# Fitting a minibinder to the surface of NovR

On the decarboxylase NovR, two helical stretches rich in alanine form a patch of small side chains, bordered by loops carrying aspartate, histidine and arginine. An 82-residue minibinder covers this surface, mainly with its second and third helices.

NovR sequence: MSTPLHIPSRQGQVSDAEWQVRVDLAAAYRLVAAFGWDDLVFTHITARVPGTDDQFLINPYGLLFEEITASSLVKIDVHGNKLDDSPFPVNPAGFTIHSAIHAARHDAQCVLHTHTLNGVAVSAQKHGVLPLSQQSIFVLASLAYHDYEGVALREDEKARLVADLGDRHFLMLRNHGLLTVGPTVADAFLSMYLFEAVCAIQIRALAGGGELIPVDPAIIQTAQAQARQVTHGQGAGALTWPGLLRRLDRLNPGYRQ

Starting binder: MKLSEKDVKKFFDRLDKKYDKLAKKLGDGDDDDDDDEERRKKRMALAYLAFKRLKKIFKGSKDERKLFKAFQEYMKEKYFKR

Backbone model:
Amino acid sequence: MSTPLHIPSRQGQVSDAEWQVRVDLAAAYRLVAAFGWDDLVFTHITARVPGTDDQFLINPYGLLFEEITASSLVKIDVHGNKLDDSPFPVNPAGFTIHSAIHAARHDAQCVLHTHTLNGVAVSAQKHGVLPLSQQSIFVLASLAYHDYEGVALREDEKARLVADLGDRHFLMLRNHGLLTVGPTVADAFLSMYLFEAVCAIQIRALAGGGELIPVDPAIIQTAQAQARQVTHGQGAGALTWPGLLRRLDRLNPGYRQ
Amino acid sequence: MKLSEKDVKKFFDRLDKKYDKLAKKLGDGDDDDDDDEERRKKRMALAYLAFKRLKKIFKGSKDERKLFKAFQEYMKEKYFKR
């Protein structure tokens, strides 16, 4: 029988603003696990520490996503060096893509990456995301692609990835997985929810073997303009996040620790 | 060498202008929207690579933080302004 995991509380040791981001980020990790988007200890969600340009929060290496708490998150600099007295290591491979995006984009407060079956499957399709659902129209409005260049990220590849992403919110890493960028943890998570749903729907639609009805190109432009107006004006994450936290409080509480 | 945020922004502005002169000299003739998007991507990649080079020079100093802040402001003003 293993000893229970004990994580000393960091509440009161960080600003209230940082604590709130820690709670949201820990919740996002646990929600990723609840939706089945986790890959054991792999992939990452990173969030910028409020009031800083160059400090970030990331999961402790070795904890499963459902074990993560606000206190267990590790504060790191732009190089991935720990800035606090956390006993947990950080997986440096996971921060490489995230650090490049955080450095290049001031609005990148949260970067979220997944290796799900449906996301990887669509990322392996030459056409990428097809306009087959209303959800796909929202993703296509802000979708970028980055070609697979190997397991180890070269410095010049990081530059190409940043350029490919541009100002978009959804990045399909071909042959690899999905990535979202958001101005909050909640927004990055809700973008991933939409992205994952789009991929799942497309795989199911294509597997049926029947003729498809793509959204009419004339309608796509109108629908995308409407989606950008609604999304930019309201922040869909802020509307849905309290309900997701209540779901998590019922299913896997303790992330607030 | 000591850096100000203004110095860093001037450096990236000059780099971008150099790229404009070179791209115009090499690509004189045909412009279309696809070429403009590819030039934008190349400029962003060049700016990021220049940032990484400077970051190595100033690693571990207070000027590194100024460089990081100035680079983010340059990218915001140049590529993410509405």
């Amino acid at each position: 029988m293993s000893t229970p995991l004990h994580i000393p509380s960091r509440q009161g040791q960080v600003s209230d603003a940082e604590w709130q981001v820690r709670v949201d980020l820990a919740a996002a990790y646990r929600l990723v696990a609840a939706f089945g988007w986790d890959d054991l200890v792999f992939t990452h969600i990173t969030a910028r520490v409020p009031g800083t340009d160059d400090q970030f929060l990331i999961n402790p290496y070795g904890l499963l996503f459902e074990e993560i708490t606000a206190s267990s998150l590790v504060k790191i600099d732009v190089h991935g060096n720990k800035l606090d007295d956390s006993p947990f290591p950080v997986n440096p491979a996971g921060f490489t893509i995230h650090s490049a995006i955080h450095a290049a984009r001031h609005d990148a407060q949260c970067v979220l990456h997944t290796h799900t079956l449906n996301g990887v499957a669509v990322s392996a399709q030459k056409h990428g995301v097809l306009p087959l659902s209303q959800q796909s129209i929202f993703v296509l409005a802000s979708l970028a692609y980055h070609d697979y260049e190997g397991v180890a990220l070269r410095e010049d590849e990081k530059a190409r990835l940043v350029a490919d992403l541009g100002d978009r919110h959804f990045l399909m890493l071909r042959n690899h997985g999905l990535l979202t960028v958001g101005p909050t943890v909640a927004d990055a998570f809700l973008s991933m929810y939409l992205f994952e749903a789009v991929c799942a729907i497309q795989i199911r639609a294509l597997a049926g073997g029947g003729e498809l009805i793509p959204v009419d190109p004339a309608i796509i432009q109108t629908a995308q303009a409407q989606a950008r107006q609604v999304t930019h004006g309201q922040g869909a994450g802020a509307l849905t996040w309290p309900g997701l936290l209540r779901r998590l409080d019922r299913l896997n509480p303790g992330y607030r620790q | 060498m000591k850096l100000s945020e203004k110095d860093v922004k001037k450096f990236f502005d000059r780099l971008d202008k150099k790229y404009d002169k070179l791209a115009k000299k090499l690509g004189d003739g045909d412009d279309d929207d696809d070429d403009d998007e590819e030039r934008r991507k190349k400029r962003m990649a060049l700016a990021y690579l220049a940032f990484k080079r400077l970051k190595k020079i100033f690693k571990g100093s207070k000027d590194e933080r100024k460089l990081f802040k100035a680079f983010q402001e340059y990218m915001k003003e140049k590529y993410f302004k509405r």

Every structure and binding outcome here is computed, not measured. Each mutant makes a few swaps in the parent sequence, meaning the best binder so far.

## 1. M44Y/Y48L/F51P/K69F

The binder's M44 rests on NovR's A163, Y48 on its A100, K158, A159 and V162, and F51 on its A103, while K69 grazes its D53. How do these swaps affect complex formation?

It is predicted to be strongly disfavoured, and no reliable bound arrangement emerges. Proline may disrupt helix 2, and leucine may cover less surface than tyrosine, but neither swap is tested alone.

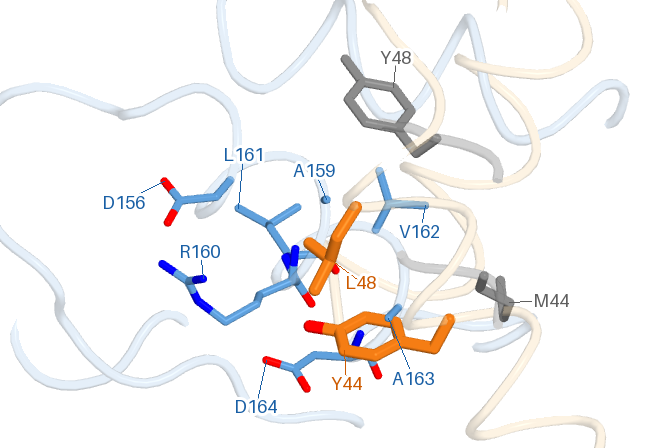
Y48L and M44Y on the parent's pose near NovR's A159, V162 and A163, with old side chains gray, new ones orange and target residues blue. In every panel, a dashed line is a polar contact in that particular model; only those that persist from model to model count as bonds in the text.

## 2. K55S/R65K

The binder's K55 lies against NovR's V78 and H79, and R65 forms a salt bridge with the target's D54. Will this pair let the binder engage more strongly?

Yes, the prediction is stronger, and this becomes the parent sequence. K65 keeps the bridge, S55 makes no lasting contact, and the binder's K52 loses a bridge to NovR's E155. These contacts do not explain the gain.

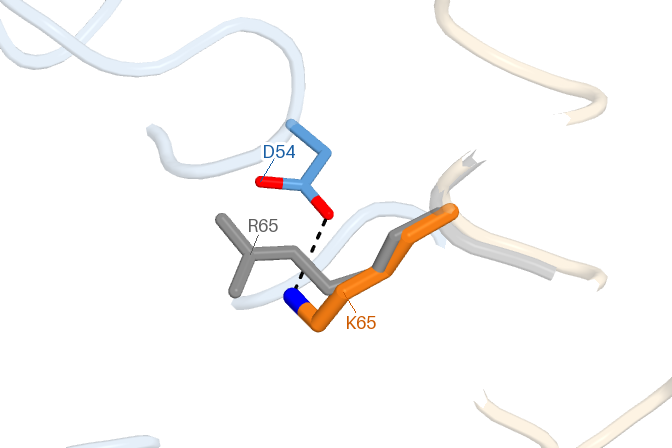
R65K beside NovR's D54.

## 3. Y48M/F80Y

The binder's Y48 spans both target helices, while F80, in a loop, lies by NovR's R105 and D167. Should this count as a gain-of-binding mutant?

No, it is predicted to lose heavily, with no trustworthy placement on NovR. Losing the broad ring at position 48 is a plausible cause, though the added hydroxyl at 80 could contribute.

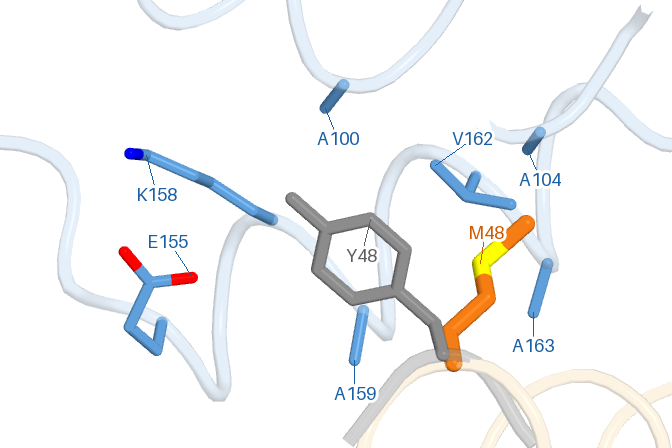
Y48M on the parent's pose, near NovR's A100, K158, A159 and V162.

## 4. A45Q/K69D

The binder's A45 sits against NovR's A159, and K69 against the target's D53. Does binding drop with these swaps?

Yes, predicted binding drops sharply, leaving the docking uncertain. Glutamine may be too long and polar for the first site, and aspartate would bring a negative charge up to an acidic loop.

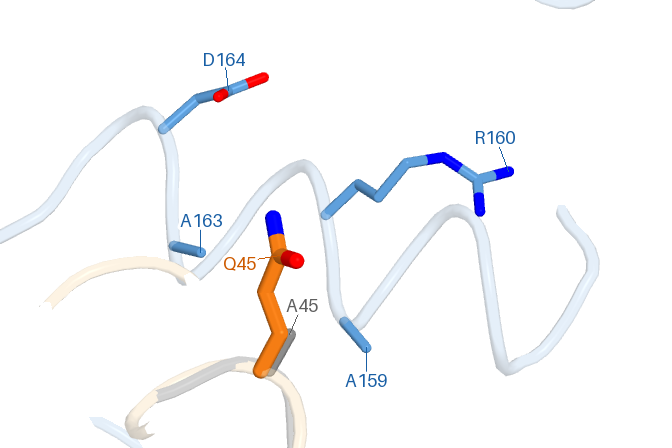
A45Q on the parent's pose, near NovR's A159, R160 and A163.

## 5. A45G/F71Y

The binder's A45 offers a methyl group to NovR's A159, and F71 covers the target's A103 and A104. What do these swaps mean for complex formation?

It is predicted to be disfavoured. G45 only brushes NovR's A159 and A163, while Y71 keeps both alanine contacts. The binder's Y48 gains a hydrogen bond to NovR's E155, but K69 leaves the target's D53. Glycine probably costs packing and helix stability, although tyrosine may share the blame.

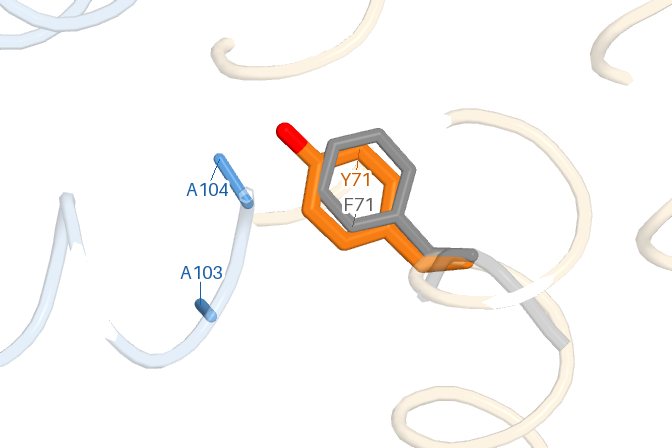
F71Y beside NovR's A103 and A104.

## 6. K52E/Q72R

The binder's K52 leans on NovR's E155, and Q72 hydrogen-bonds to the backbone of the target's H102. Will the new charges strengthen engagement?

Yes, modelled engagement is stronger, and both swaps are kept. E52 forms a salt bridge with NovR's K158, while R72 bridges to the target's D53 and touches its H106.

These pairings apparently outweigh the costs. E52 sits near a like charge in NovR's E155, as R72 does with NovR's R48. The binder's K65 also loses its bridge, and F68 lets go of the target's D53 and A103.

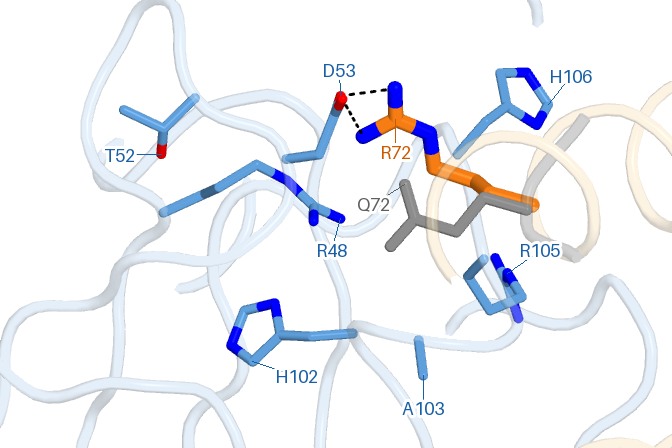
Q72R among NovR's R48, D53, H102 and H106.

## 7. K41R/F68N/F71K/M75Y

The binder's K41 bridges to NovR's D164. Along helix 3, F68, F71 and M75 cover the target's V78, A103 and A104. Does this mutant gain binding?

No, a large loss is predicted, with no convincing complex. Asparagine and lysine put polar groups into a hydrophobic strip, probably a greater disturbance than the conservative swap at 41.

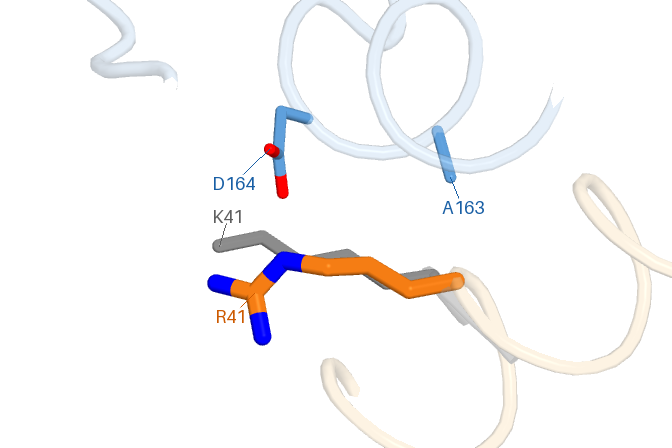
K41R on the parent's pose, near NovR's A163 and D164.

## 8. D16I/R53K/K65R/R72L

The binder's D16 and R53 have no regular partners on NovR. K65 touches the target's D54, and R72 pairs with the target's D53. Does binding fall here?

Yes, computed binding falls steeply, and the binder's position is unresolved. Leucine cannot replace the salt bridge at 72, making it the leading suspect among the four.

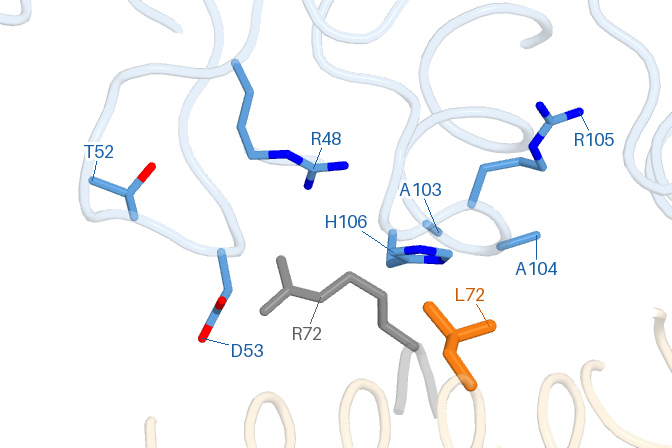
R72L on the parent's pose, near NovR's R48, D53 and H106.

## 9. S55L/K65R/F68R/R72Q

The binder's S55 skims NovR's H79, while K65, F68 and R72 meet the target's D54, V78 and D53, respectively. How does complex formation respond?

It is expected to be much less favourable, and no dependable pose appears. A likely reading is that charge suits the valine contact poorly, while glutamine gives up the bridge at 72.

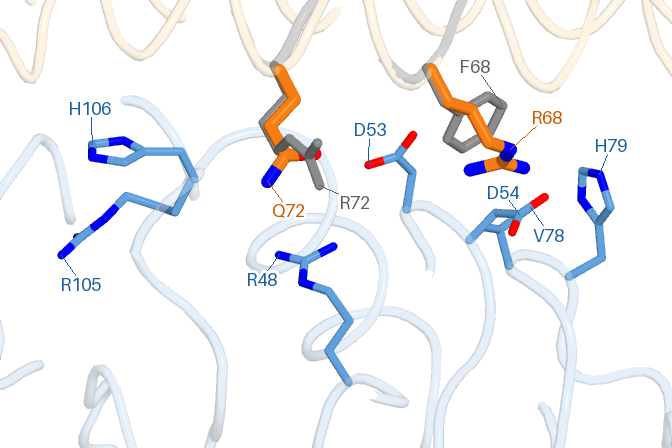
R72Q and F68R on the parent's pose, near NovR's D53, D54 and V78.

## 10. M44I/A45V/F68L/F80L

The binder's M44 touches NovR's A163 and G166, A45 its A159, F68 its V78, and F80 its R105, H106 and D167. Will these swaps give a firmer hold?

Yes, the predicted hold is firmer, and all four enter the parent sequence. I44 now meets NovR's V162 and A163, V45 its A159 and R160, L68 its D54 and A103, and L80 its R105 and D167. The binder's R72 adds a hydrogen bond to the backbone of NovR's H102.

Branched hydrophobic side chains may fit this surface more snugly, but the credit belongs to the set.

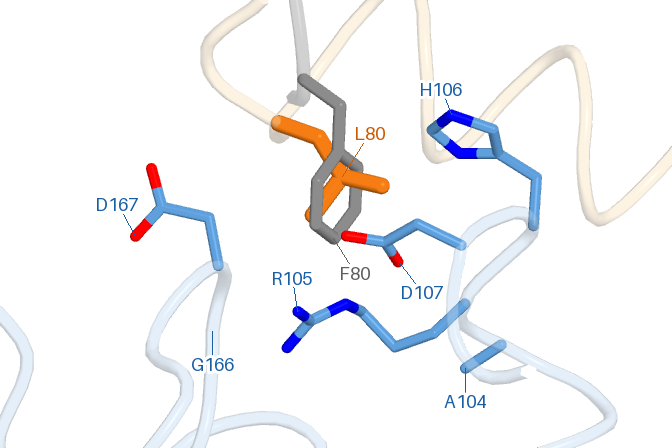
F80L beside NovR's R105, H106 and D167.

## 11. D16I/K65R

The binder's D16, on helix 1, makes no consistent target contact, and K65 rests on NovR's D54. Is this a gain-of-binding mutant?

No, it is predicted to be about neutral, so the parent sequence stays. I16 remains out of contact, and R65 forms a salt bridge with the target's D54. That bridge may be worth little where water competes for the charges.

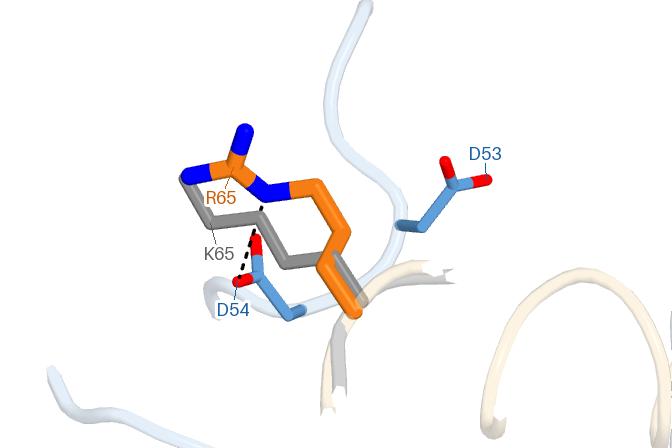
K65R beside NovR's D53 and D54.

## 12. R40Y/K69H/R72Y/L80H

The binder's R40 grazes NovR's G166 and D167. K69 touches the target's D53, R72 bridges to it, and L80 rests on NovR's R105 and D167. Does binding weaken with rings at these positions?

Yes, it is predicted to weaken greatly, without a credible docked structure. Removing positive charge beside the acidic loop is one likely cause, and the rings may also fit poorly.

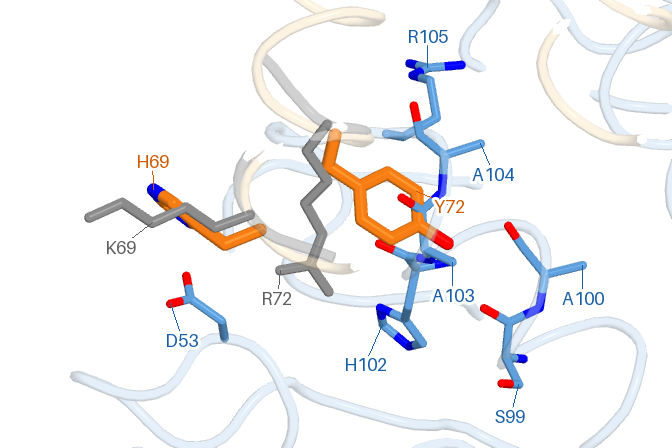
R72Y and K69H on the parent's pose, near NovR's D53, H102 and R105.

## 13. K18G/K65R

The binder's K18, on helix 1, has no stable target partner, while K65 touches NovR's D54. What happens to complex formation?

It is predicted to be heavily disfavoured, with no clear binding mode. Since K65R is tolerated in mutant 11, suspicion falls on glycine, which may loosen helix 1 and the fold behind the interface.

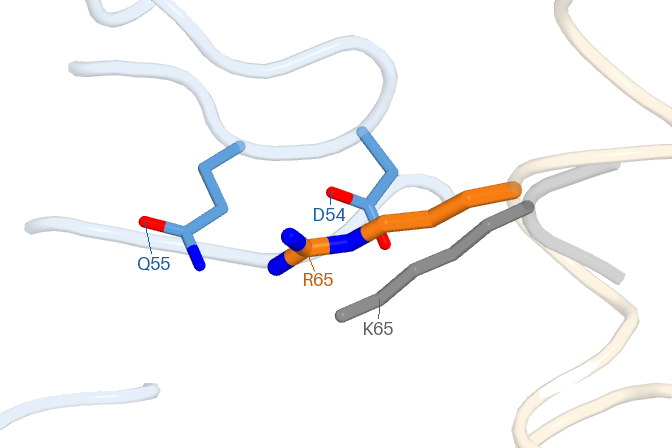
K65R on the parent's pose, near NovR's D54 and Q55.

## 14. F51Y/K69Y

The binder's F51 sits on NovR's A103, and K69 on the target's D53. Will two tyrosines make the binder engage more strongly?

No, it is modelled to engage far less strongly. Each tyrosine keeps its predecessor's partner, so the contacts leave the loss unexplained. A buried hydroxyl at 51 or the missing charge at 69 could be responsible.

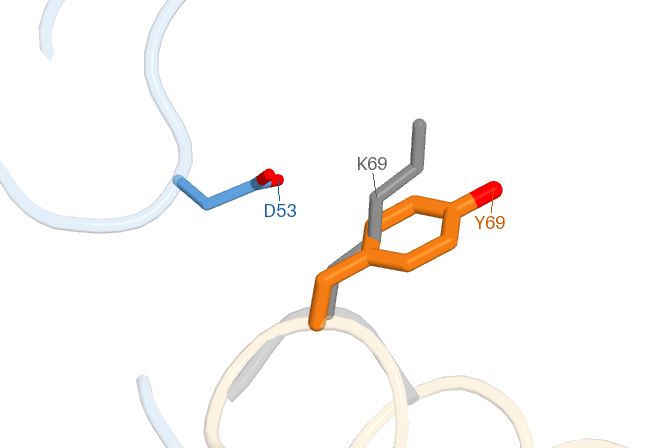
K69Y beside NovR's D53.

## 15. L46V/S55L/K65R

The binder's L46 makes no sustained target contact, S55 just reaches NovR's H79, and K65 lies on the target's D54. Should this mutant be considered a gain?

Yes, it gains predicted binding and becomes the parent sequence. L55 settles against NovR's V78 and H79, R65 touches the target's D53 and D54, and V46 stays off the interface. The binder's L68 also picks up NovR's V78.

Better packing around that valine may explain the gain. S55L and K65R also appear in mutant 9, where the other swaps may mask any benefit.

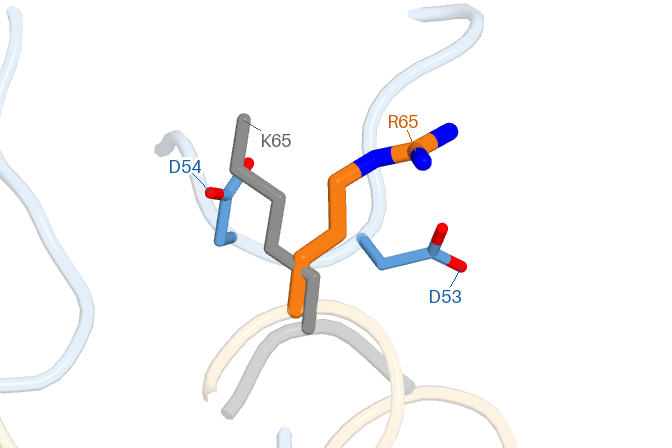
K65R next to NovR's D53 and D54.

## 16. E37Q/R65Y/F71H

The binder's E37 forms a salt bridge with NovR's R168, R65 lies along its D53 and D54, and F71 covers its A103 and A104. Does binding drop?

Yes, predicted binding drops a long way, and no pose can be trusted. The mutant removes two complementary charges and sets a polar ring against alanines, any of which might matter.

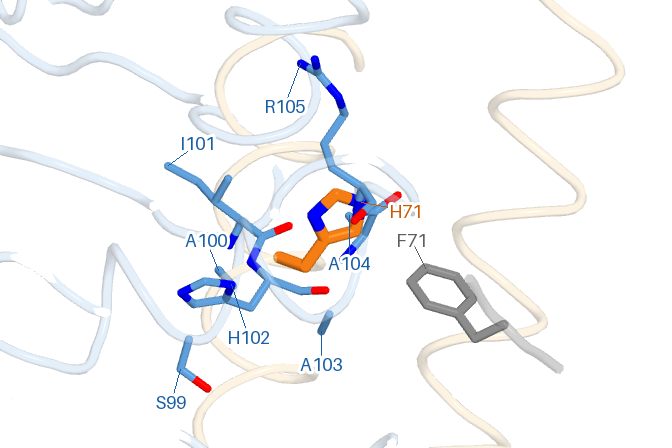
F71H on the parent's pose, near NovR's A103 and A104.

## What NovR wants from a binder

The best design is mutant 15, with a confidently modelled interface and far better predicted binding than the start. It carries M44I/A45V/L46V/K52E/K55L/F68L/Q72R/F80L, with position 65 back at its original arginine.

Final binder: MKLSEKDVKKFFDRLDKKYDKLAKKLGDGDDDDDDDEERRKKRIVVAYLAFERLLKIFKGSKDERKLLKAFREYMKEKYLKR

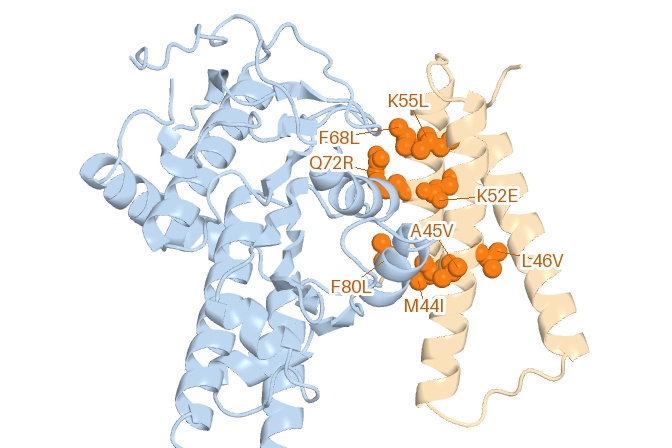
The final complex, with NovR pale blue, the binder pale orange and side chains that differ from the start as orange spheres.

The predictions favour a hydrophobic centre. The binder's Y48, F51 and F71 lay aromatic rings on NovR's alanine-rich helices, supported by I44, V45, L49 and M75. Leucines at binder positions 55 and 68 meet the target's V78, and another at 80 meets its R105 and D167.

Around that centre, they favour complementary charges. The binder's E37, K41, E52 and R72 pair with NovR's R168, D164, K158 and D53, respectively, while basic side chains at 65 and 69 line the acidic loop.

Because the swaps come in groups, single-position lessons remain inferences. Still, the predictions argue against proline or glycine in the helices, losing the ring at 48, adding polarity at 51, 68 or 71, and removing positive charge from 69 or 72.